Designing a minibinder against antitermination protein Q

The starting design is a 64-residue minibinder that lays two helices against antitermination protein Q from Pasteurella multocida. All structures and binding effects here are computed, not measured, and may be mistaken.

Target sequence: MTTINRSDVKKMLRKWGHWGNIRFGTEYPSSAPLMYQRQKIAYCSSRCNDAQGMILDQFVSNLACVNEEYRELLVAVYVYQVPLSVISKENDRAERTIRDWLETAELIVLGQIIQNRKTMATLSFLVA

Starting binder sequence: SSRWQRIIARYIVEQFRIAARLLRRLRRVPRGDRRRHRRIRRQLEGQLAWAEALLARFEERVRQ

Predicted starting complex, target first:
Amino acid sequence: MTTINRSDVKKMLRKWGHWGNIRFGTEYPSSAPLMYQRQKIAYCSSRCNDAQGMILDQFVSNLACVNEEYRELLVAVYVYQVPLSVISKENDRAERTIRDWLETAELIVLGQIIQNRKTMATLSFLVA
Amino acid sequence: SSRWQRIIARYIVEQFRIAARLLRRLRRVPRGDRRRHRRIRRQLEGQLAWAEALLARFEERVRQ
């Protein structure tokens, strides 16, 4: 609880992706078949609340000021859950390269989170 | 960007194609095999729910 790492940011971004789909969450009962059930969507009955979601949404949006590709990558991975192998193929880039972009984007989000103690406190509930 | 929109759209189409394959498998289940029929039907329902959720989110994003 005293430190936030990149793994914590991944958990927050998964919940942010589910929050972005909140208007459709009631359309899909939690009983979706396990074979096609995405753990991030199906097992995350806990989504971030609106305050947390709006904070994370702003931090993701801010990535466009660094590199628009970073914002788009986070959306593809965390909102649409596109596999890195598909992203790699469609961008004609090694999967390692896509993974490096993802790690960089996640660290930029982390940097924004740690700038403000109120923000850290608000978001820390997402990672228990 | 239009490139990322194409990537996401293709992935969503693939989710519907998976559902179509499940439907074809379901139609081939022998009439007496109710357990297999039930299992594949549930898989199909889940896949469709997933694909429709992604499509709905995508349509909202494109509208922005």

On the binder's first helix, W4 nestles among target E69, E72, L73, A76 and I87, while R3 and R10 form salt bridges with target E69 and E90, respectively. Binder Y11 lies along the target loop from Q81 to P83. Both helices meet target Y80, through I8 and I12 on the first and L54, R57 and F58 on the second. Each design makes one replacement in the template, the best binder so far, and is compared with it.

What happens with Q43Y, which puts an aromatic ring on the second helix?

Result: The design ranks lower. Glutamine only grazes target M35, and tyrosine only grazes target P33. The binder shifts, losing the hydrogen bond from Y11 to the target Q81 backbone and the salt bridge from R61 to target E72, which may explain the decline.

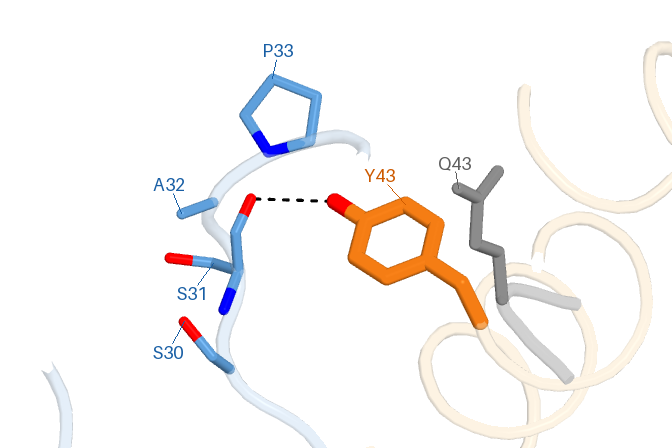
Q43Y near target S30 to P33, with the old binder laid onto the new pose, the old side chain gray, the new one orange and target residues blue. Only one of the repeated predictions is pictured each time, with dashes for its possible hydrogen bonds; the text follows the consensus of the predictions, so the two can differ.

How does A53R, a long, charged replacement on the second helix, fare?

Result: It ranks about the same. Arginine keeps alanine's contact with target Y28 and reaches target N21 as the pose adjusts. The cost of confining a flexible, charged side chain may offset the added packing.

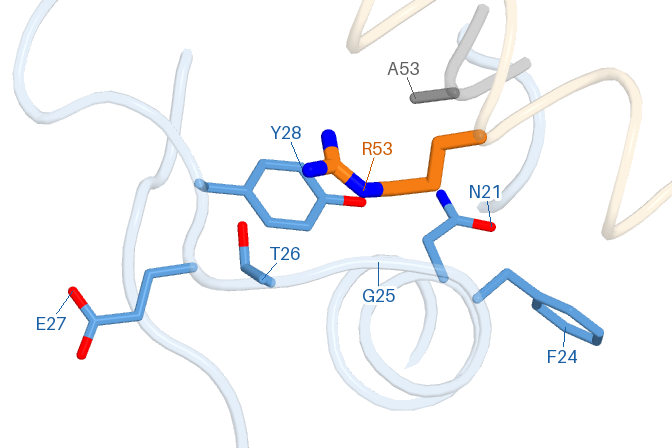
A53R with target N21 and F24 to Y28.

On the first helix, what does exchanging positive side chains through R3K do?

Result: The ranking is essentially unchanged. Lysine preserves the salt bridge to target E69 and the hydrogen bond to target N91, so either basic residue appears to serve, despite some rearrangement elsewhere.

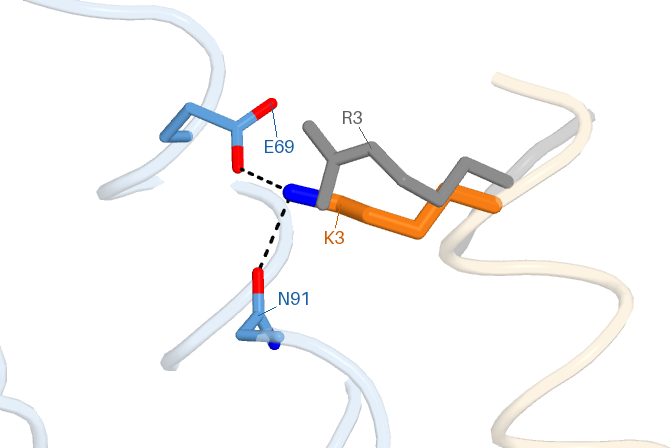
R3K with target E69 and N91.

What follows from Y11L, which places leucine beside the target loop?

Result: The calculation strongly disfavors it. Leucine touches target Y80 and V82, but gives up tyrosine's packing against Q81 and P83 and its hydrogen bond to the Q81 backbone. The pose also moves. A purely nonpolar side chain probably leaves the loop's backbone without a useful partner.

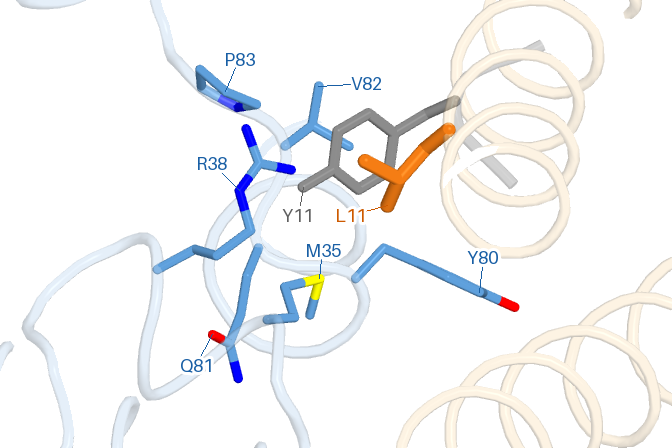
Y11L with target Y80 to P83.

Does shortening an acidic side chain on the second helix, E60D, matter?

Result: The design ranks level with the template. Glutamate merely brushes target F24 and aspartate makes no lasting contact, so there seems little to lose in this pose.

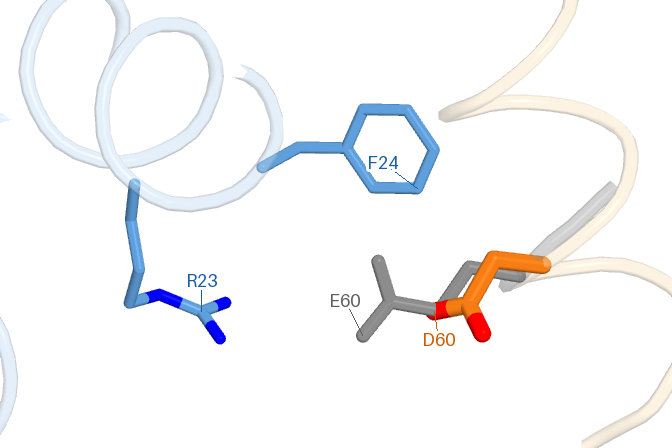
E60D with target R23 and F24.

What about the same shortening earlier in that helix, E52D?

Result: The calculation has no clear preference. Glutamate has no stable target partner and aspartate only skims target T26, suggesting a peripheral position.

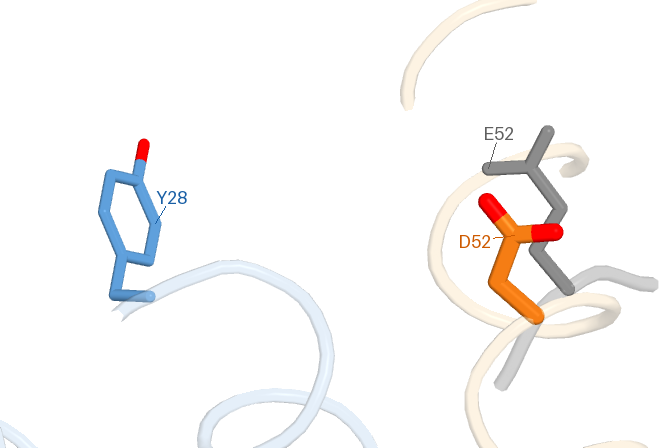
E52D near target Y28.

How does R10K, on the first helix, compare?

Result: Its rank is much the same. Lysine retains the salt bridge with target E90 and also rests against it, so the charge pairing survives. Binder Y11 loses its hydrogen bond to the target backbone, showing that this loss need not always lower the ranking.

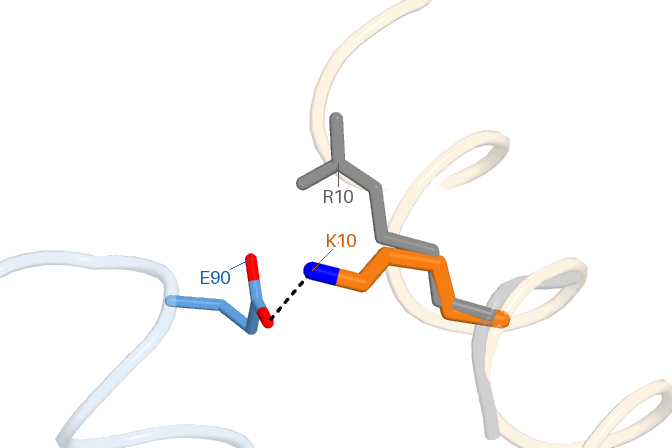
R10K with target E90.

What does Q47L do by making a second-helix position nonpolar?

Result: It is neither favored nor disfavored. Neither side chain engages the target consistently, and a new hydrogen bond from binder R57 to the target G20 backbone brings no evident advantage. The starting design is still the template.

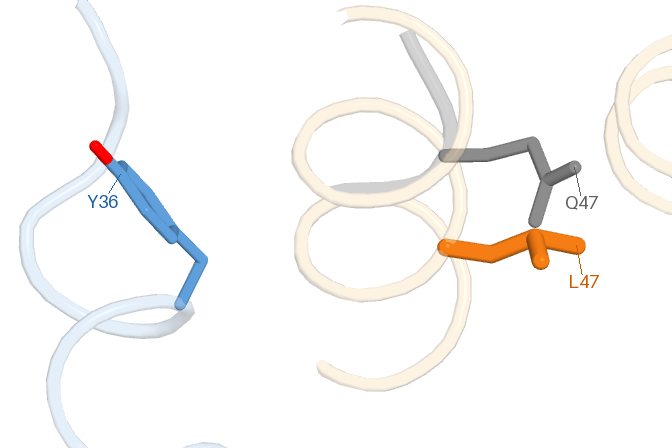
Q47L near target Y36.

How does Y11H, which offers the target loop a smaller, polar ring, fare?

Result: This design ranks higher and becomes the template. Histidine hydrogen-bonds to the backbone of target Y80 as well as Q81, and still lies against Q81 and V82, though no longer P83. Its compact ring, with nitrogens able to donate or accept hydrogen bonds, plausibly fits this backbone better. The binder also resettles, bringing its L22 against target L34 and its W50 against target Y28, which may contribute.

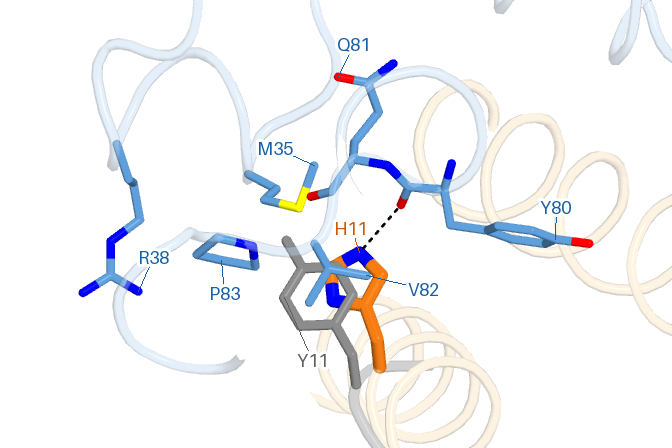
Y11H with target Y80 to P83.

With H11 carried forward, what does S1G do at the binder's amino terminus?

Result: The ranking hardly moves. A backbone hydrogen bond linking serine to target E72 gives way to a glancing contact, suggesting that this terminal interaction contributes little.

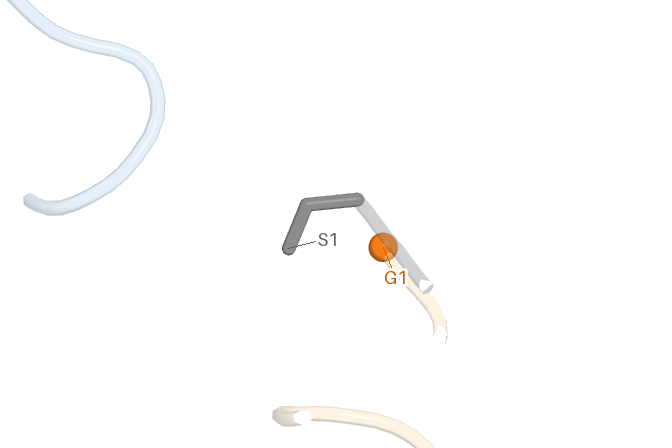
S1G, with no target residue close enough to draw.

What is the effect of R57H, on the second helix?

Result: It ranks alongside the template. Like arginine, histidine hydrogen-bonds to the target G20 backbone and sits against target G20, V79 and Y80. It loses target F24 but gains a hydrogen bond to target N21, apparently an even trade.

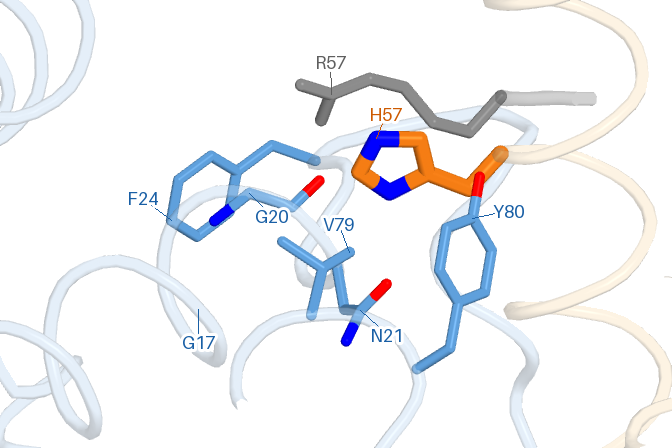
R57H with target G20, N21, F24, V79 and Y80.

Does trimming a first-helix side chain with I18V change anything?

Result: The two designs rank similarly. Valine settles against target L34, which isoleucine only brushes, but the closer contact yields no predicted benefit.

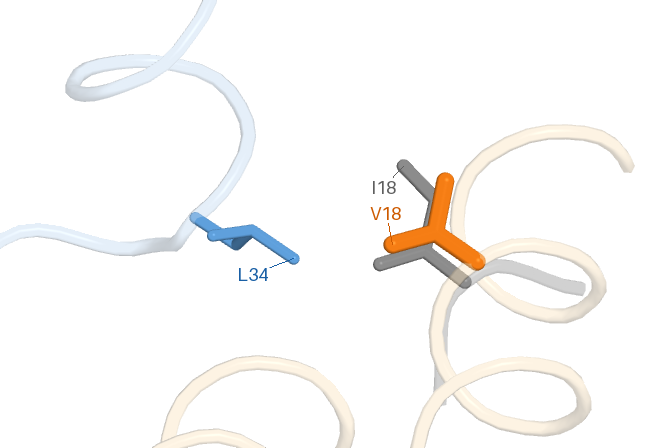
I18V with target L34.

What happens when E52A removes a negative charge from the second helix?

Result: The rank holds steady. Both residues make only faint contact with target T26. Together with the aspartate variant, this suggests that neither length nor charge matters much here.

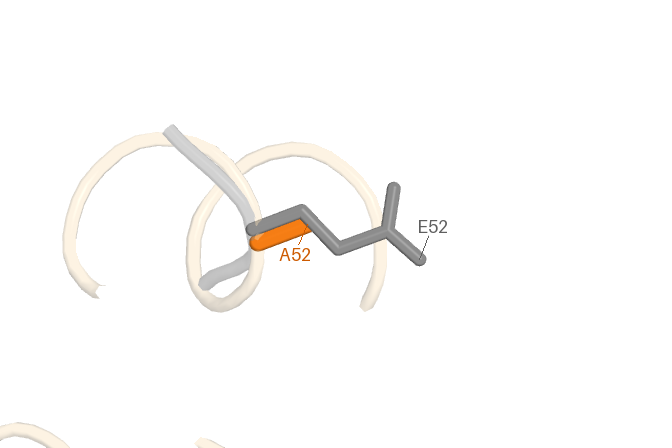
E52A, with no target residue near enough to show.

How does L54Q, a polar replacement beside target Y80, compare?

Result: The calculation treats it as roughly equivalent. Glutamine maintains leucine's packing with target Y80 and adds a hydrogen bond to the target V79 backbone. Meanwhile binder R57 changes hydrogen-bond partners and leaves Y80, so gains and losses may cancel.

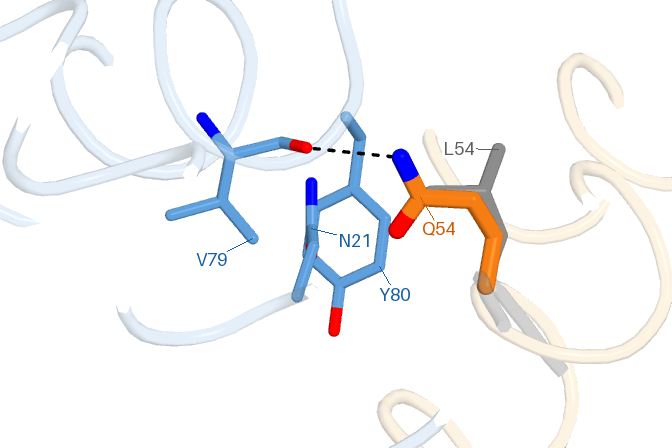
L54Q with target N21, V79 and Y80.

What comes of R3W, a large aromatic replacement early in the first helix?

Result: The design is disfavored. Tryptophan leans on target N91 but loses arginine's hydrogen bond to it and the salt bridge to target E69. Since lysine keeps both and holds its rank, these polar interactions probably matter more than bulk.

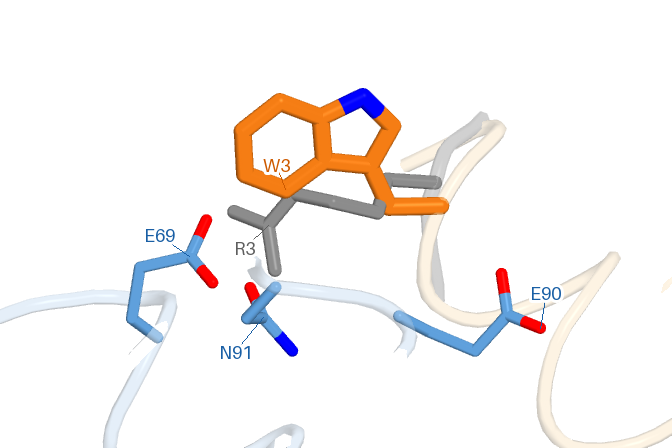
R3W with target E69, E90 and N91.

How does H11R fare, presenting a long, positive side chain to the target loop?

Result: It ranks far lower. The calculation cannot place this binder reliably, so there are no new contacts to explain the drop. Arginine can donate hydrogen bonds, but may be too long to reproduce histidine's fit against the target Y80 and Q81 backbone.

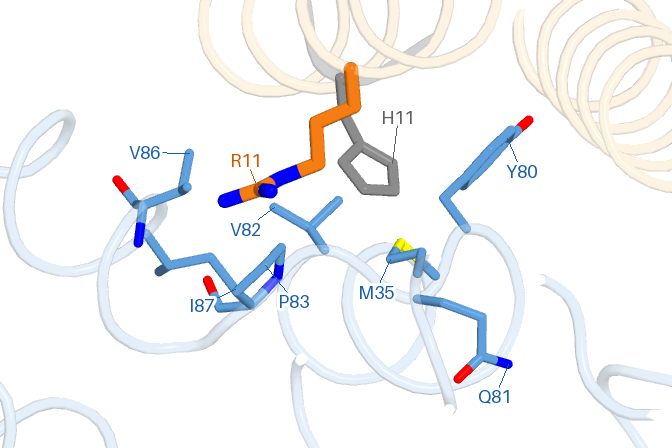
H11R laid onto the earlier design's pose, with target M35, Y80 to P83, V86 and I87.

What does F58L do by removing a ring late in the second helix?

Result: The ranking stays about where it was. Phenylalanine rests against target Y80, whereas leucine scarcely reaches it. That contact seems dispensable, perhaps because other binder residues also cover Y80.

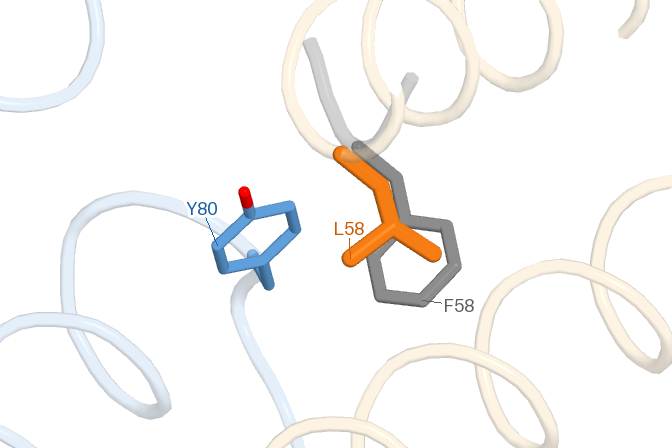
F58L with target Y80.

What follows from A53I, a branched, nonpolar replacement on the second helix?

Result: The calculation favors it, and it joins H11 in the template. Alanine touches target T26, whereas isoleucine, in a shifted pose, fits against target N21, F24, G25 and Y36. A hydrophobic side chain likely suits this partly aromatic patch in a way that arginine, tried on the starting template, does not. Binder H11 also gains packing with target Y80, while binder L22 and W50 lose target L34 and Y28, so the effect may not be wholly local.

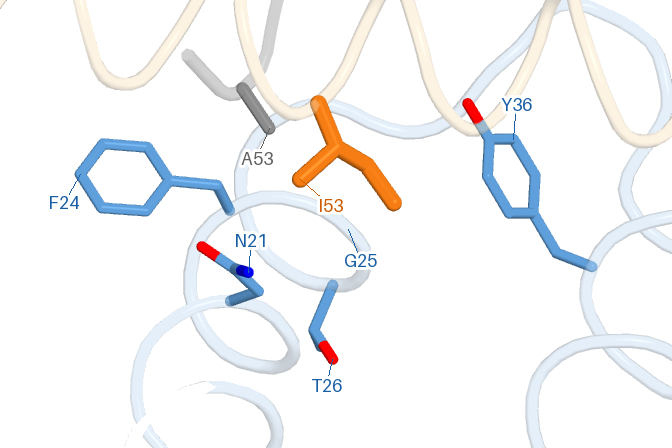
A53I with target N21, F24, G25, T26 and Y36.

How does shortening that side chain with I53V compare?

Result: The design ranks about equally, and the template keeps isoleucine. As the pose adjusts, valine retains target N21 and F24 but loses G25 and Y36, suggesting that the retained contacts are enough.

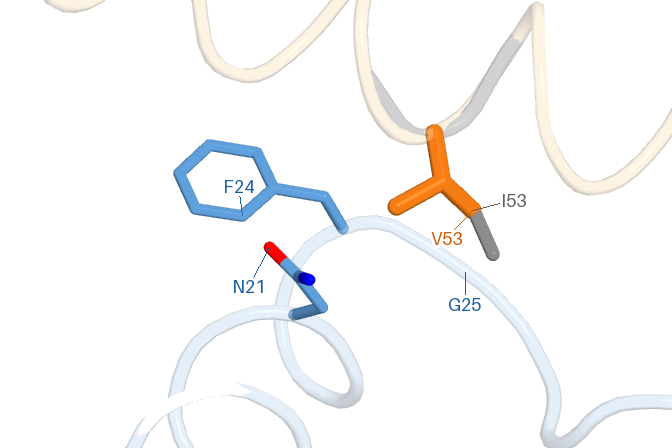
I53V with target N21, F24 and G25, the old binder laid onto the new pose.

The best design overall carries Y11H and A53I. It ranks far higher than the start, and its interface is predicted with confidence.

Final binder sequence: SSRWQRIIARHIVEQFRIAARLLRRLRRVPRGDRRRHRRIRRQLEGQLAWAEILLARFEERVRQ

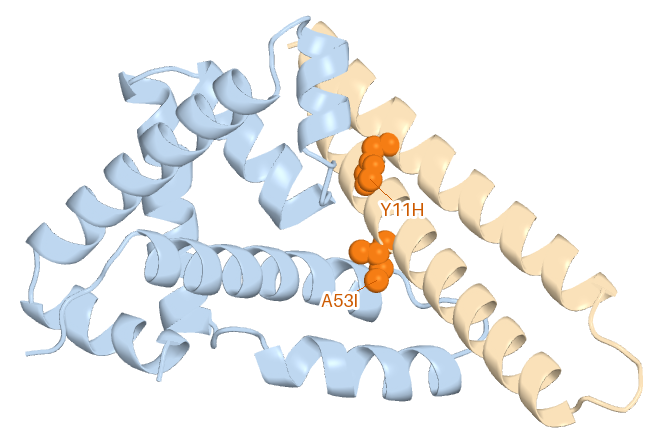
The final complex, with the target pale blue, the binder pale orange and the Y11H and A53I side chains as orange spheres.

Against this target, the predictions favor a compact, hydrogen-bonding ring at binder position 11, facing the backbone of target Y80 and Q81. Histidine leads tyrosine, with leucine and arginine far behind. At binder position 53 they favor a branched, nonpolar side chain, isoleucine or valine, against target N21 and F24. At binder position 3 they prefer arginine or lysine, able to reach target E69 and N91.

The modelled interface also rests on binder W4 among target E69, L73, A76 and I87, on binder I8 and I12 against target Y80, and on a basic residue at binder position 10 opposite target E90. W4, I8 and I12 are never varied, so their importance is inferred from structure alone. Binder positions 54, 57 and 58 tolerate the alternatives tried, and most peripheral replacements make little difference. The calculation argues against leucine or arginine at 11, against trading the charge at 3 for aromatic bulk, and against tyrosine at 43, which disturbs the pose while making almost no contact of its own.